Engineer: The target is bacterial CDP-paratose 2-epimerase: MMRLYFEAEVKSPVLDVKKRFNQELFLKLKPPFMSLELERFDGCERGDEVHLKMGLPGFLQNWVSHITDSSQTESAWEFIDEGKELPHPFTYWKHIHRVEKINETSSRISDSINYRCQSPLLEKLLWGPLWLSFSIRPRVYREVFGG

The starting binder is a nanobody: QVQLQESGGGLVQAGGSLTLSCAVSGLTFSNAAMGWFRQAPGKEREFVAAITPGDGSTYYTDSVKGRFTISRDNAKNTVFLQMNSLKPEDTAVYYCAATLTGRPERLYNPGNYLYWGQGTQVTVSS

Folding the sequences together gives this model.
Amino acid sequence: MMRLYFEAEVKSPVLDVKKRFNQELFLKLKPPFMSLELERFDGCERGDEVHLKMGLPGFLQNWVSHITDSSQTESAWEFIDEGKELPHPFTYWKHIHRVEKINETSSRISDSINYRCQSPLLEKLLWGPLWLSFSIRPRVYREVFGG
Amino acid sequence: QVQLQESGGGLVQAGGSLTLSCAVSGLTFSNAAMGWFRQAPGKEREFVAAITPGDGSTYYTDSVKGRFTISRDNAKNTVFLQMNSLKPEDTAVYYCAATLTGRPERLYNPGNYLYWGQGTQVTVSS
């Protein structure tokens, strides 16, 4: 199983960040050089689903994930999306989204990703491309929320 | 780029009928839930009707049930609102909206719609 982790500090409170975790933000987080067709986006609550097709132009594969947990405390908001139908070569996908309070005007947004593939070799080979794909997130969060 | 364009508004006598249309481009229409909202001067946008993708289930606010019918033509990427037995209180700007939610309970809230048309005026005179 391989792991990816990203974080950004933003100049927005947790609840303001939560209100803007929507379809618009999702589309801005699209990996560069990939095509993405969003087919369903329910939101970030337990039981919500996201359906999309993603890949290289002309070679899109289905990706279906669902929100398995969502929680809110005074200092943090977290939700977990897990793969329900995954494109080759993935066999497991778990993405923990977390927004933590730093102070009254700023928050830390983090993305923790665990994945498996059909073989350990494929897992290792995909780590670099996946890192590159998700590495835009800290910059996009700062652009959208301030920082 | 997603675009929604309403048409079919106008002036009509009470008891009359109008059909609103909304042409949609820039998204896969068959995956979208479509809604009609209206806004009278000085009031917030209010839900009128919605239609789901797939099974085409329809939902209406109570004040229009039995008088308005929402429908969709996926081949033409168009949603319609047939308005019969119009009343002066139906006077408003009518907006078409689209969302990709699969949850019917979220269709009533304008905040759950990402894409909006520019609106068409419906005026019902007594």

How does it sit?

Analyst: Mostly through CDR3. Numbering sequentially along each chain, binder L100 lies against target L38 and R40 and pairs backbones with F41. Binder T101, G102 and R106 hydrogen-bond to target D42, while binder R103 and R106 form salt bridges with target D48. Binder L114 rests on the target's helical Q23 and E24, and N31 in CDR1 meets target E39. All structures and outcomes here are computed predictions, not measurements.

Engineer: What about T to L at position 99, L to I at 100 and R to S at 106?

Analyst: That candidate ranks far worse. No reliable bound arrangement emerges, so contacts cannot explain it. Serine cannot keep the salt bridge to target D48, but no substitution can be blamed alone.

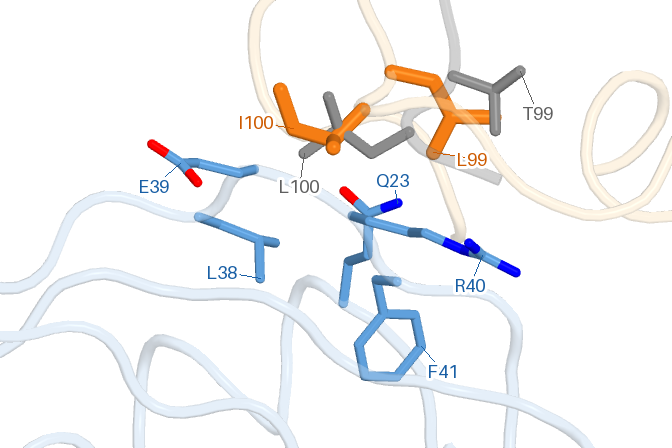
L to I at 100 and T to L at 99, old side chains gray and new orange, with target Q23 and L38 to F41 in blue. These views use one predicted model apiece and draw its polar contacts as dashes; a bond that most other predictions lack is treated as absent in the text.

Engineer: And N to I at position 31, L to F at 100 and L to I at 114?

Analyst: A large predicted loss. All three original residues touch the target, but this candidate has no dependable placement, leaving the cause open.

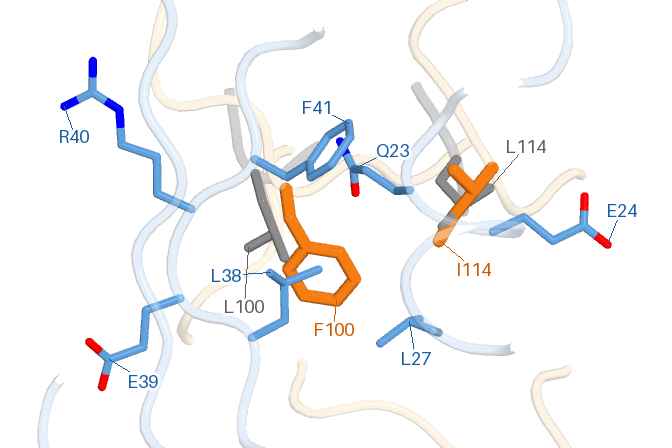
L to F at 100 and L to I at 114, with target Q23, E24, L27 and L38 to F41.

Engineer: T to A at position 101?

Analyst: It is predicted to be harmless, ranking about level, so the starting design stays. The hydrogen bond to target D42 goes, while binder N112 gains a backbone bond to target Q23, possibly compensating.

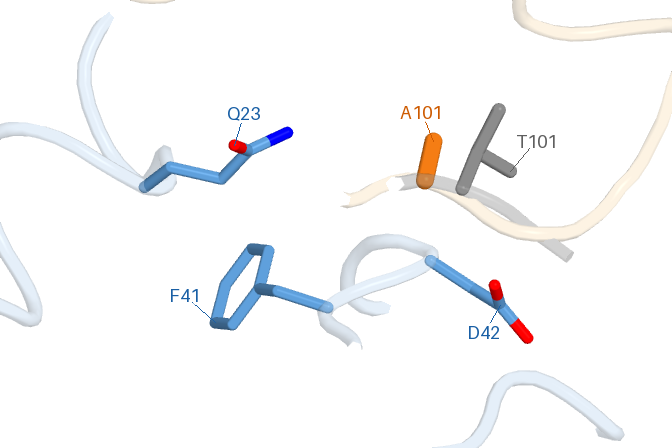
T to A at 101, with target Q23, F41 and D42.

Engineer: How does L to Y at position 100 fare?

Analyst: Predicted affinity increases, making this the incumbent. Tyrosine keeps leucine's contacts, also lies against target E39, and bonds through its backbone to target Q23. Binder R103 gains a salt bridge with target D42. The broad ring probably covers this strand more fully.

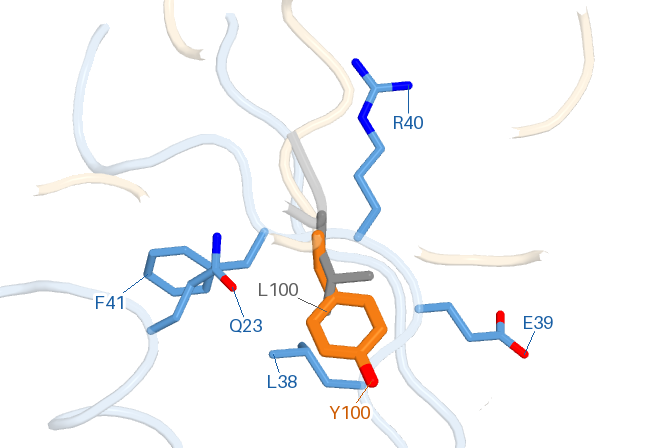
L to Y at 100, with target Q23 and L38 to F41.

Engineer: R to Y at position 106?

Analyst: It ranks worse than the incumbent. Tyrosine touches target D42 and hydrogen-bonds to D48, but arginine's salt bridge and its bond to the D42 backbone disappear. Binder R103 also loses its bridge to target D42 and its bond to G47. This acidic patch seems to prefer a positive charge.

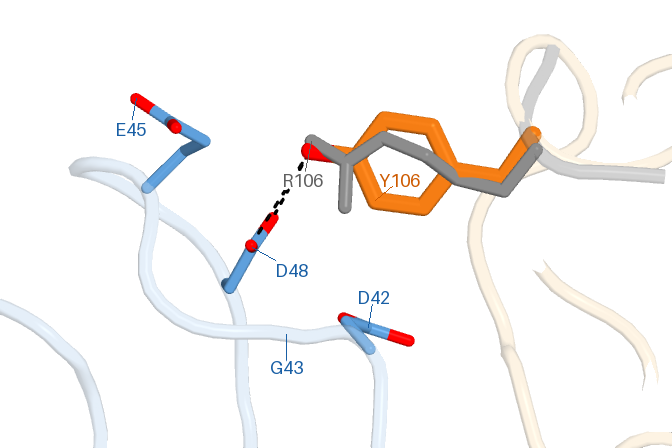
R to Y at 106, with target D42, G43, E45 and D48.

Engineer: What does G to Y at position 111 do?

Analyst: It is predicted to be harmful. Glycine only grazes target N22, and tyrosine finds no lasting partner, so the contacts offer little explanation.

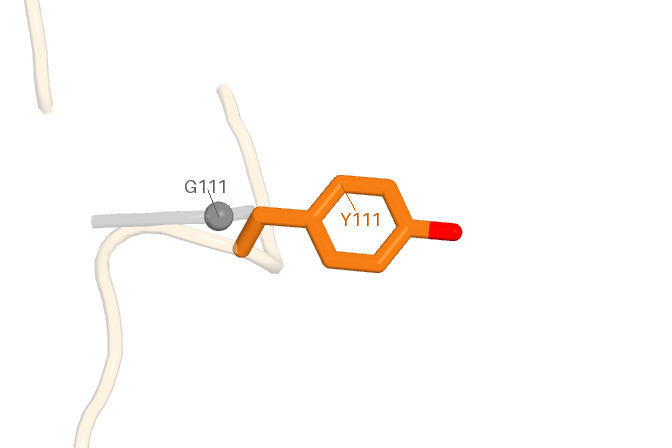
G to Y at 111, with no target residue near enough to draw.

Engineer: L to M at position 114?

Analyst: Predicted affinity decreases. In the incumbent, leucine sits against target Q23, E24 and L27, whereas methionine misses L27. Leucine's branched shape may fit that hydrophobic neighbour better.

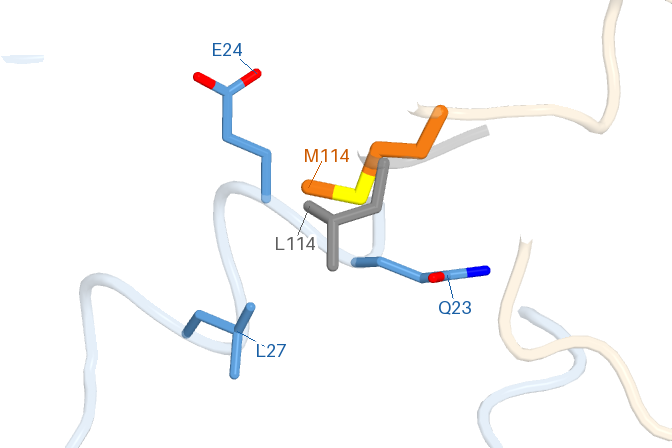
L to M at 114, with target Q23, E24 and L27.

Engineer: And L to S at position 114?

Analyst: That ranks far worse. Serine merely brushes target N22 and Q23, apparently too small and polar to replace leucine's packing along the helix.

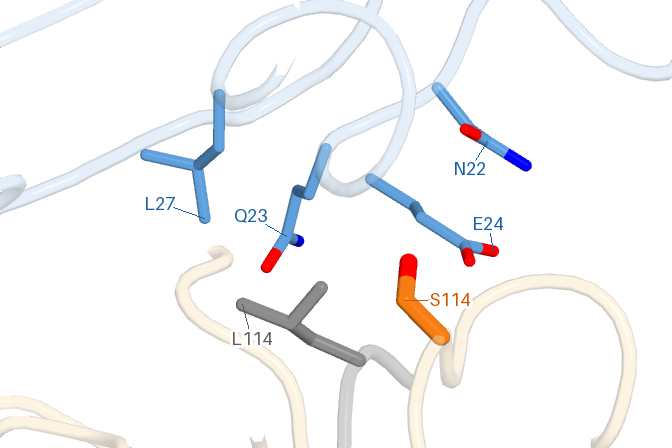
L to S at 114, with target N22, Q23, E24 and L27.

Engineer: What about G to R at position 102?

Analyst: A predicted gain, and it joins Y100 in the incumbent. The backbone bond to target D42 remains, while the new side chain lies along target R40 and bonds to the backbone of E39. Its reach seems to outweigh having a like charge nearby. Binder T101 and N112 also gain backbone bonds to target F41 and Q23, respectively.

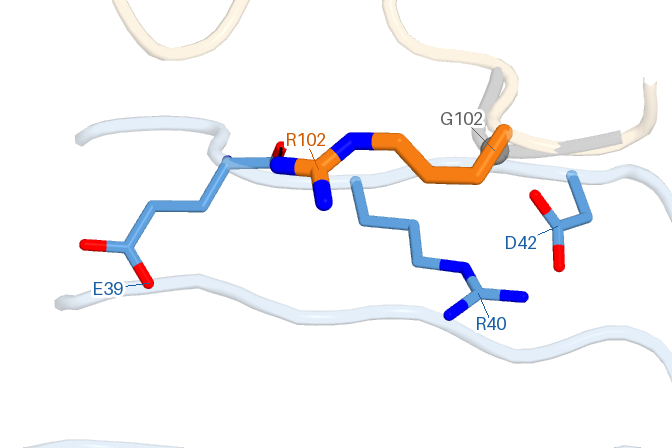
G to R at 102, with target E39, R40 and D42.

Engineer: R to N at position 102?

Analyst: Predicted affinity decreases sharply. Asparagine still touches target R40 but loses the bonds to E39 and D42. It probably cannot reach as arginine does, and may disturb a backbone position that even glycine maintains.

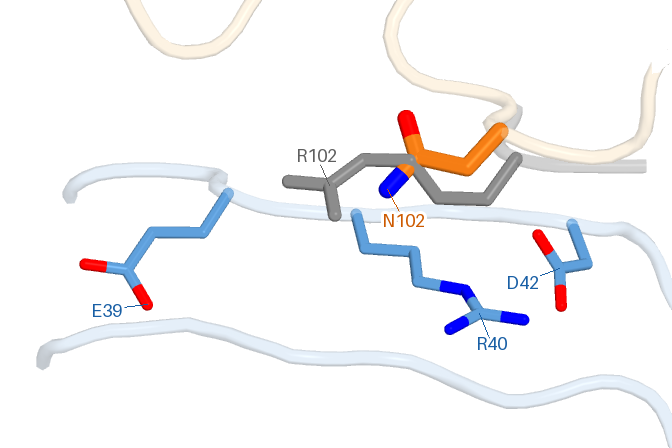
R to N at 102, with target E39, R40 and D42.

Engineer: How about R to V at position 106?

Analyst: It is predicted to be very harmful. Short, uncharged valine gives up the links to target D42 and D48. Binder T28 and R102 also lose bonds to target E37 and E39, respectively, suggesting that R106 steadies the wider interface.

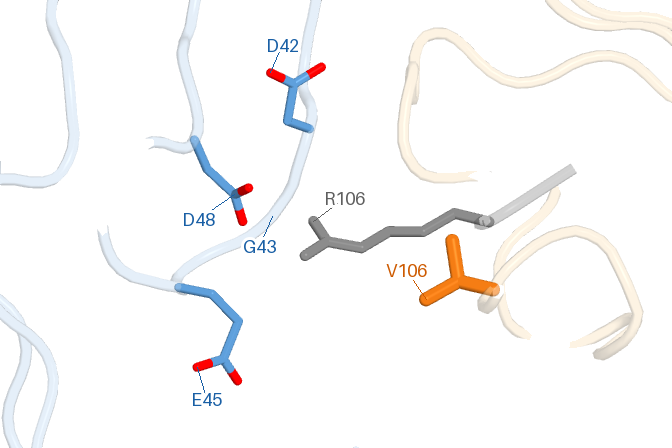
R to V at 106, with target D42, G43, E45 and D48.

Engineer: What about P to A at position 53, T to N at 101 and G to E at 111?

Analyst: This candidate ranks better, and all three enter the incumbent. Position 53, in CDR2, has no stable target contact either way. Where threonine pairs backbones with target F41, asparagine rests against target D42 and bonds to its backbone. Binder E111 just reaches target K19, perhaps adding weak charge attraction. The credit cannot be divided among them.

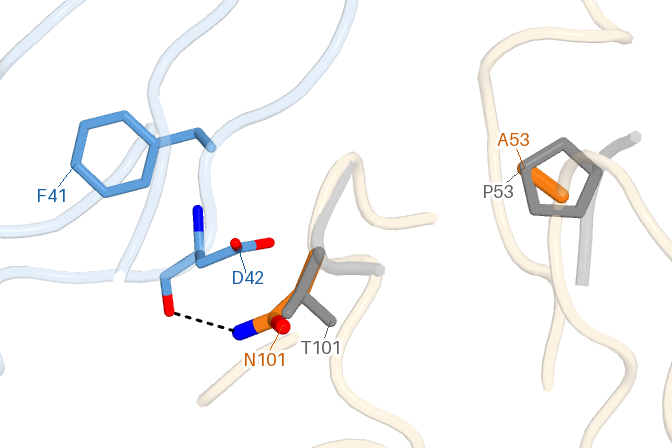
T to N at 101 and P to A at 53, with target F41 and D42.

Engineer: And Y to S at position 100, N to A at 112 and Y to M at 115?

Analyst: A large predicted loss. Serine bonds to target Q23 and F41 but no longer covers L38 and E39. Binder positions 112 and 99 lose their bonds to target Q23, and 115 its faint touch on target L27. Any of these could contribute.

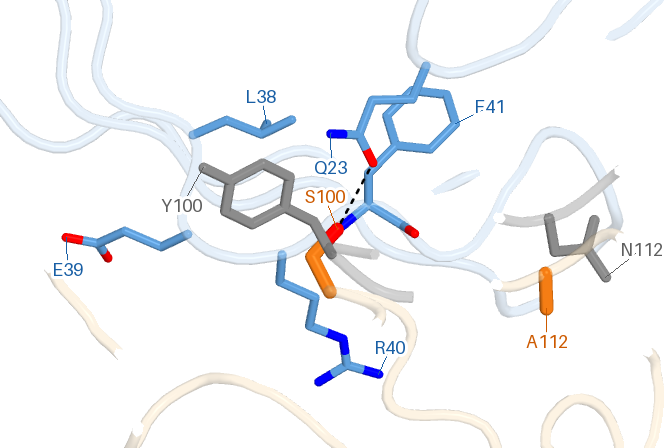
Y to S at 100 and N to A at 112, with target Q23 and L38 to F41.

Engineer: T to S at position 52?

Analyst: The ranking is essentially unchanged, and the incumbent stays. Neither residue engages the target consistently from this CDR2 position.

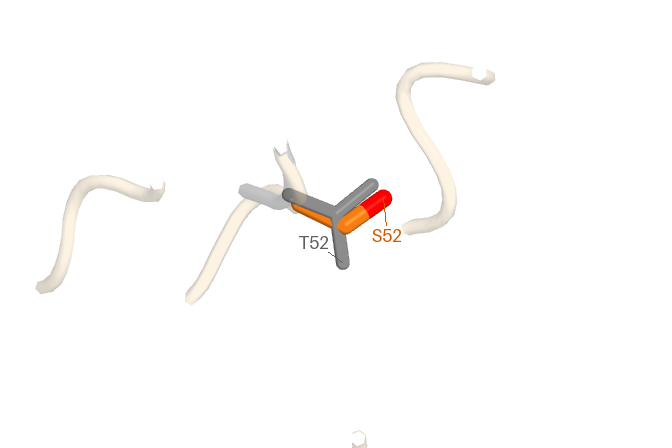
T to S at 52, with no target residue near enough to draw.

Engineer: How does L to A at position 114 fare?

Analyst: It ranks far worse. Alanine keeps contact with target Q23 but loses E24 and L27. Binder Y100 trades packing against target E39 for Q23, and binder N112 loses its bond to Q23. A new salt bridge from binder R106 to target E45 apparently cannot make up for this.

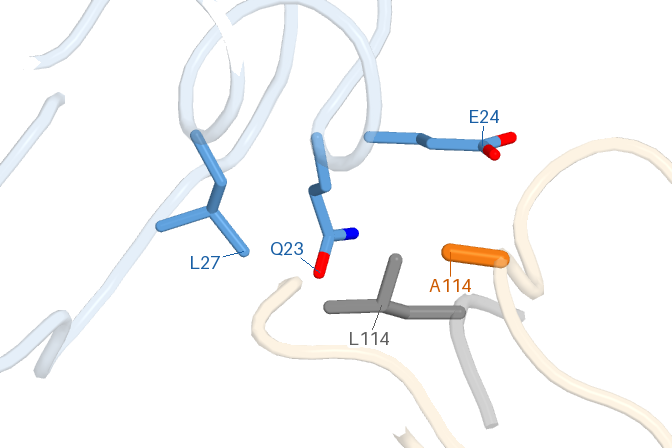
L to A at 114, with target Q23, E24 and L27.

Engineer: Y to R at position 100?

Analyst: Predicted affinity decreases greatly. Arginine keeps much of the packing and bonds to target Q23 and the L38 backbone, but no longer covers E39. Binder T99 and N112 lose their bonds to target Q23. Arginine may disrupt that network, and its charge may sit poorly beside target R40.

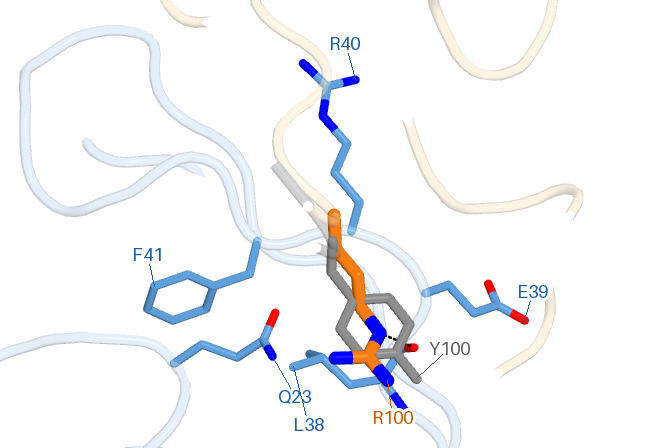
Y to R at 100, with target Q23 and L38 to F41.

Engineer: And Y to N at position 100?

Analyst: A predicted loss. Asparagine contacts target Q23, L38, R40 and F41, but not E39. Binder T99 and N112 again lose their bonds to target Q23, and binder R102 its bond to target E39. A polar side chain seems a poor replacement for the ring's broad surface.

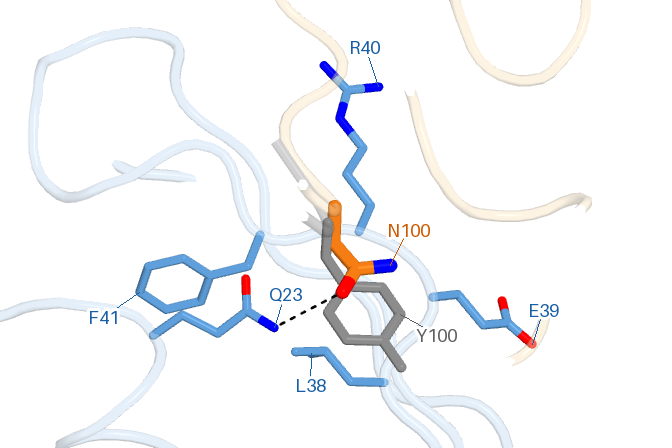
Y to N at 100, with target Q23 and L38 to F41.

Engineer: Which design ranks best overall?

Analyst: The incumbent carrying A53, Y100, N101, R102 and E111. It ranks far better than the start, with a confidently predicted interface. Its sequence is: QVQLQESGGGLVQAGGSLTLSCAVSGLTFSNAAMGWFRQAPGKEREFVAAITAGDGSTYYTDSVKGRFTISRDNAKNTVFLQMNSLKPEDTAVYYCAATYNRRPERLYNPENYLYWGQGTQVTVSS

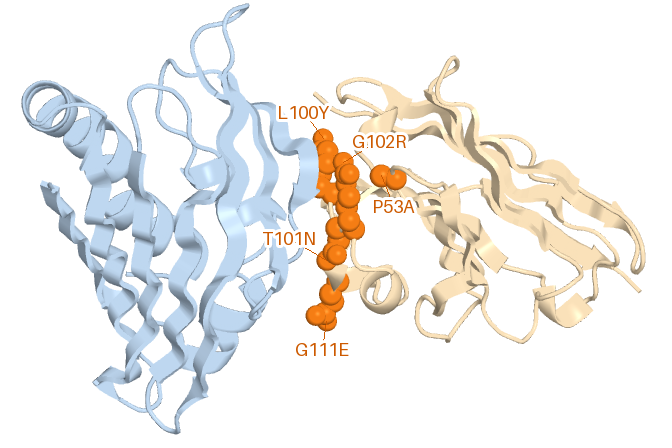
The final complex, with the target pale blue, the binder pale orange and side chains that differ from the start as orange spheres.

Engineer: What does this target want from a binder?

Analyst: The predictions favor a CDR3 that spans three neighbouring surfaces. Along the target strand from L38 to F41, they favor tyrosine at binder position 100 for broad packing and arginine at 102 to reach the strand's backbone. At the acidic target D42 and D48, they favor a long, positive arginine at binder position 106, alongside R103, which is never varied. Binder N101 fits here too, though its own contribution is not isolated. On the target helix at Q23, E24 and L27, they favor branched, hydrophobic leucine at binder position 114, with binder T99 and N112 bonding to Q23.

They disfavor removing the charge at 106, shrinking or straightening the side chain at 114, asparagine at 102, tyrosine at 111, and trading the ring at 100 for a small polar or positively charged side chain.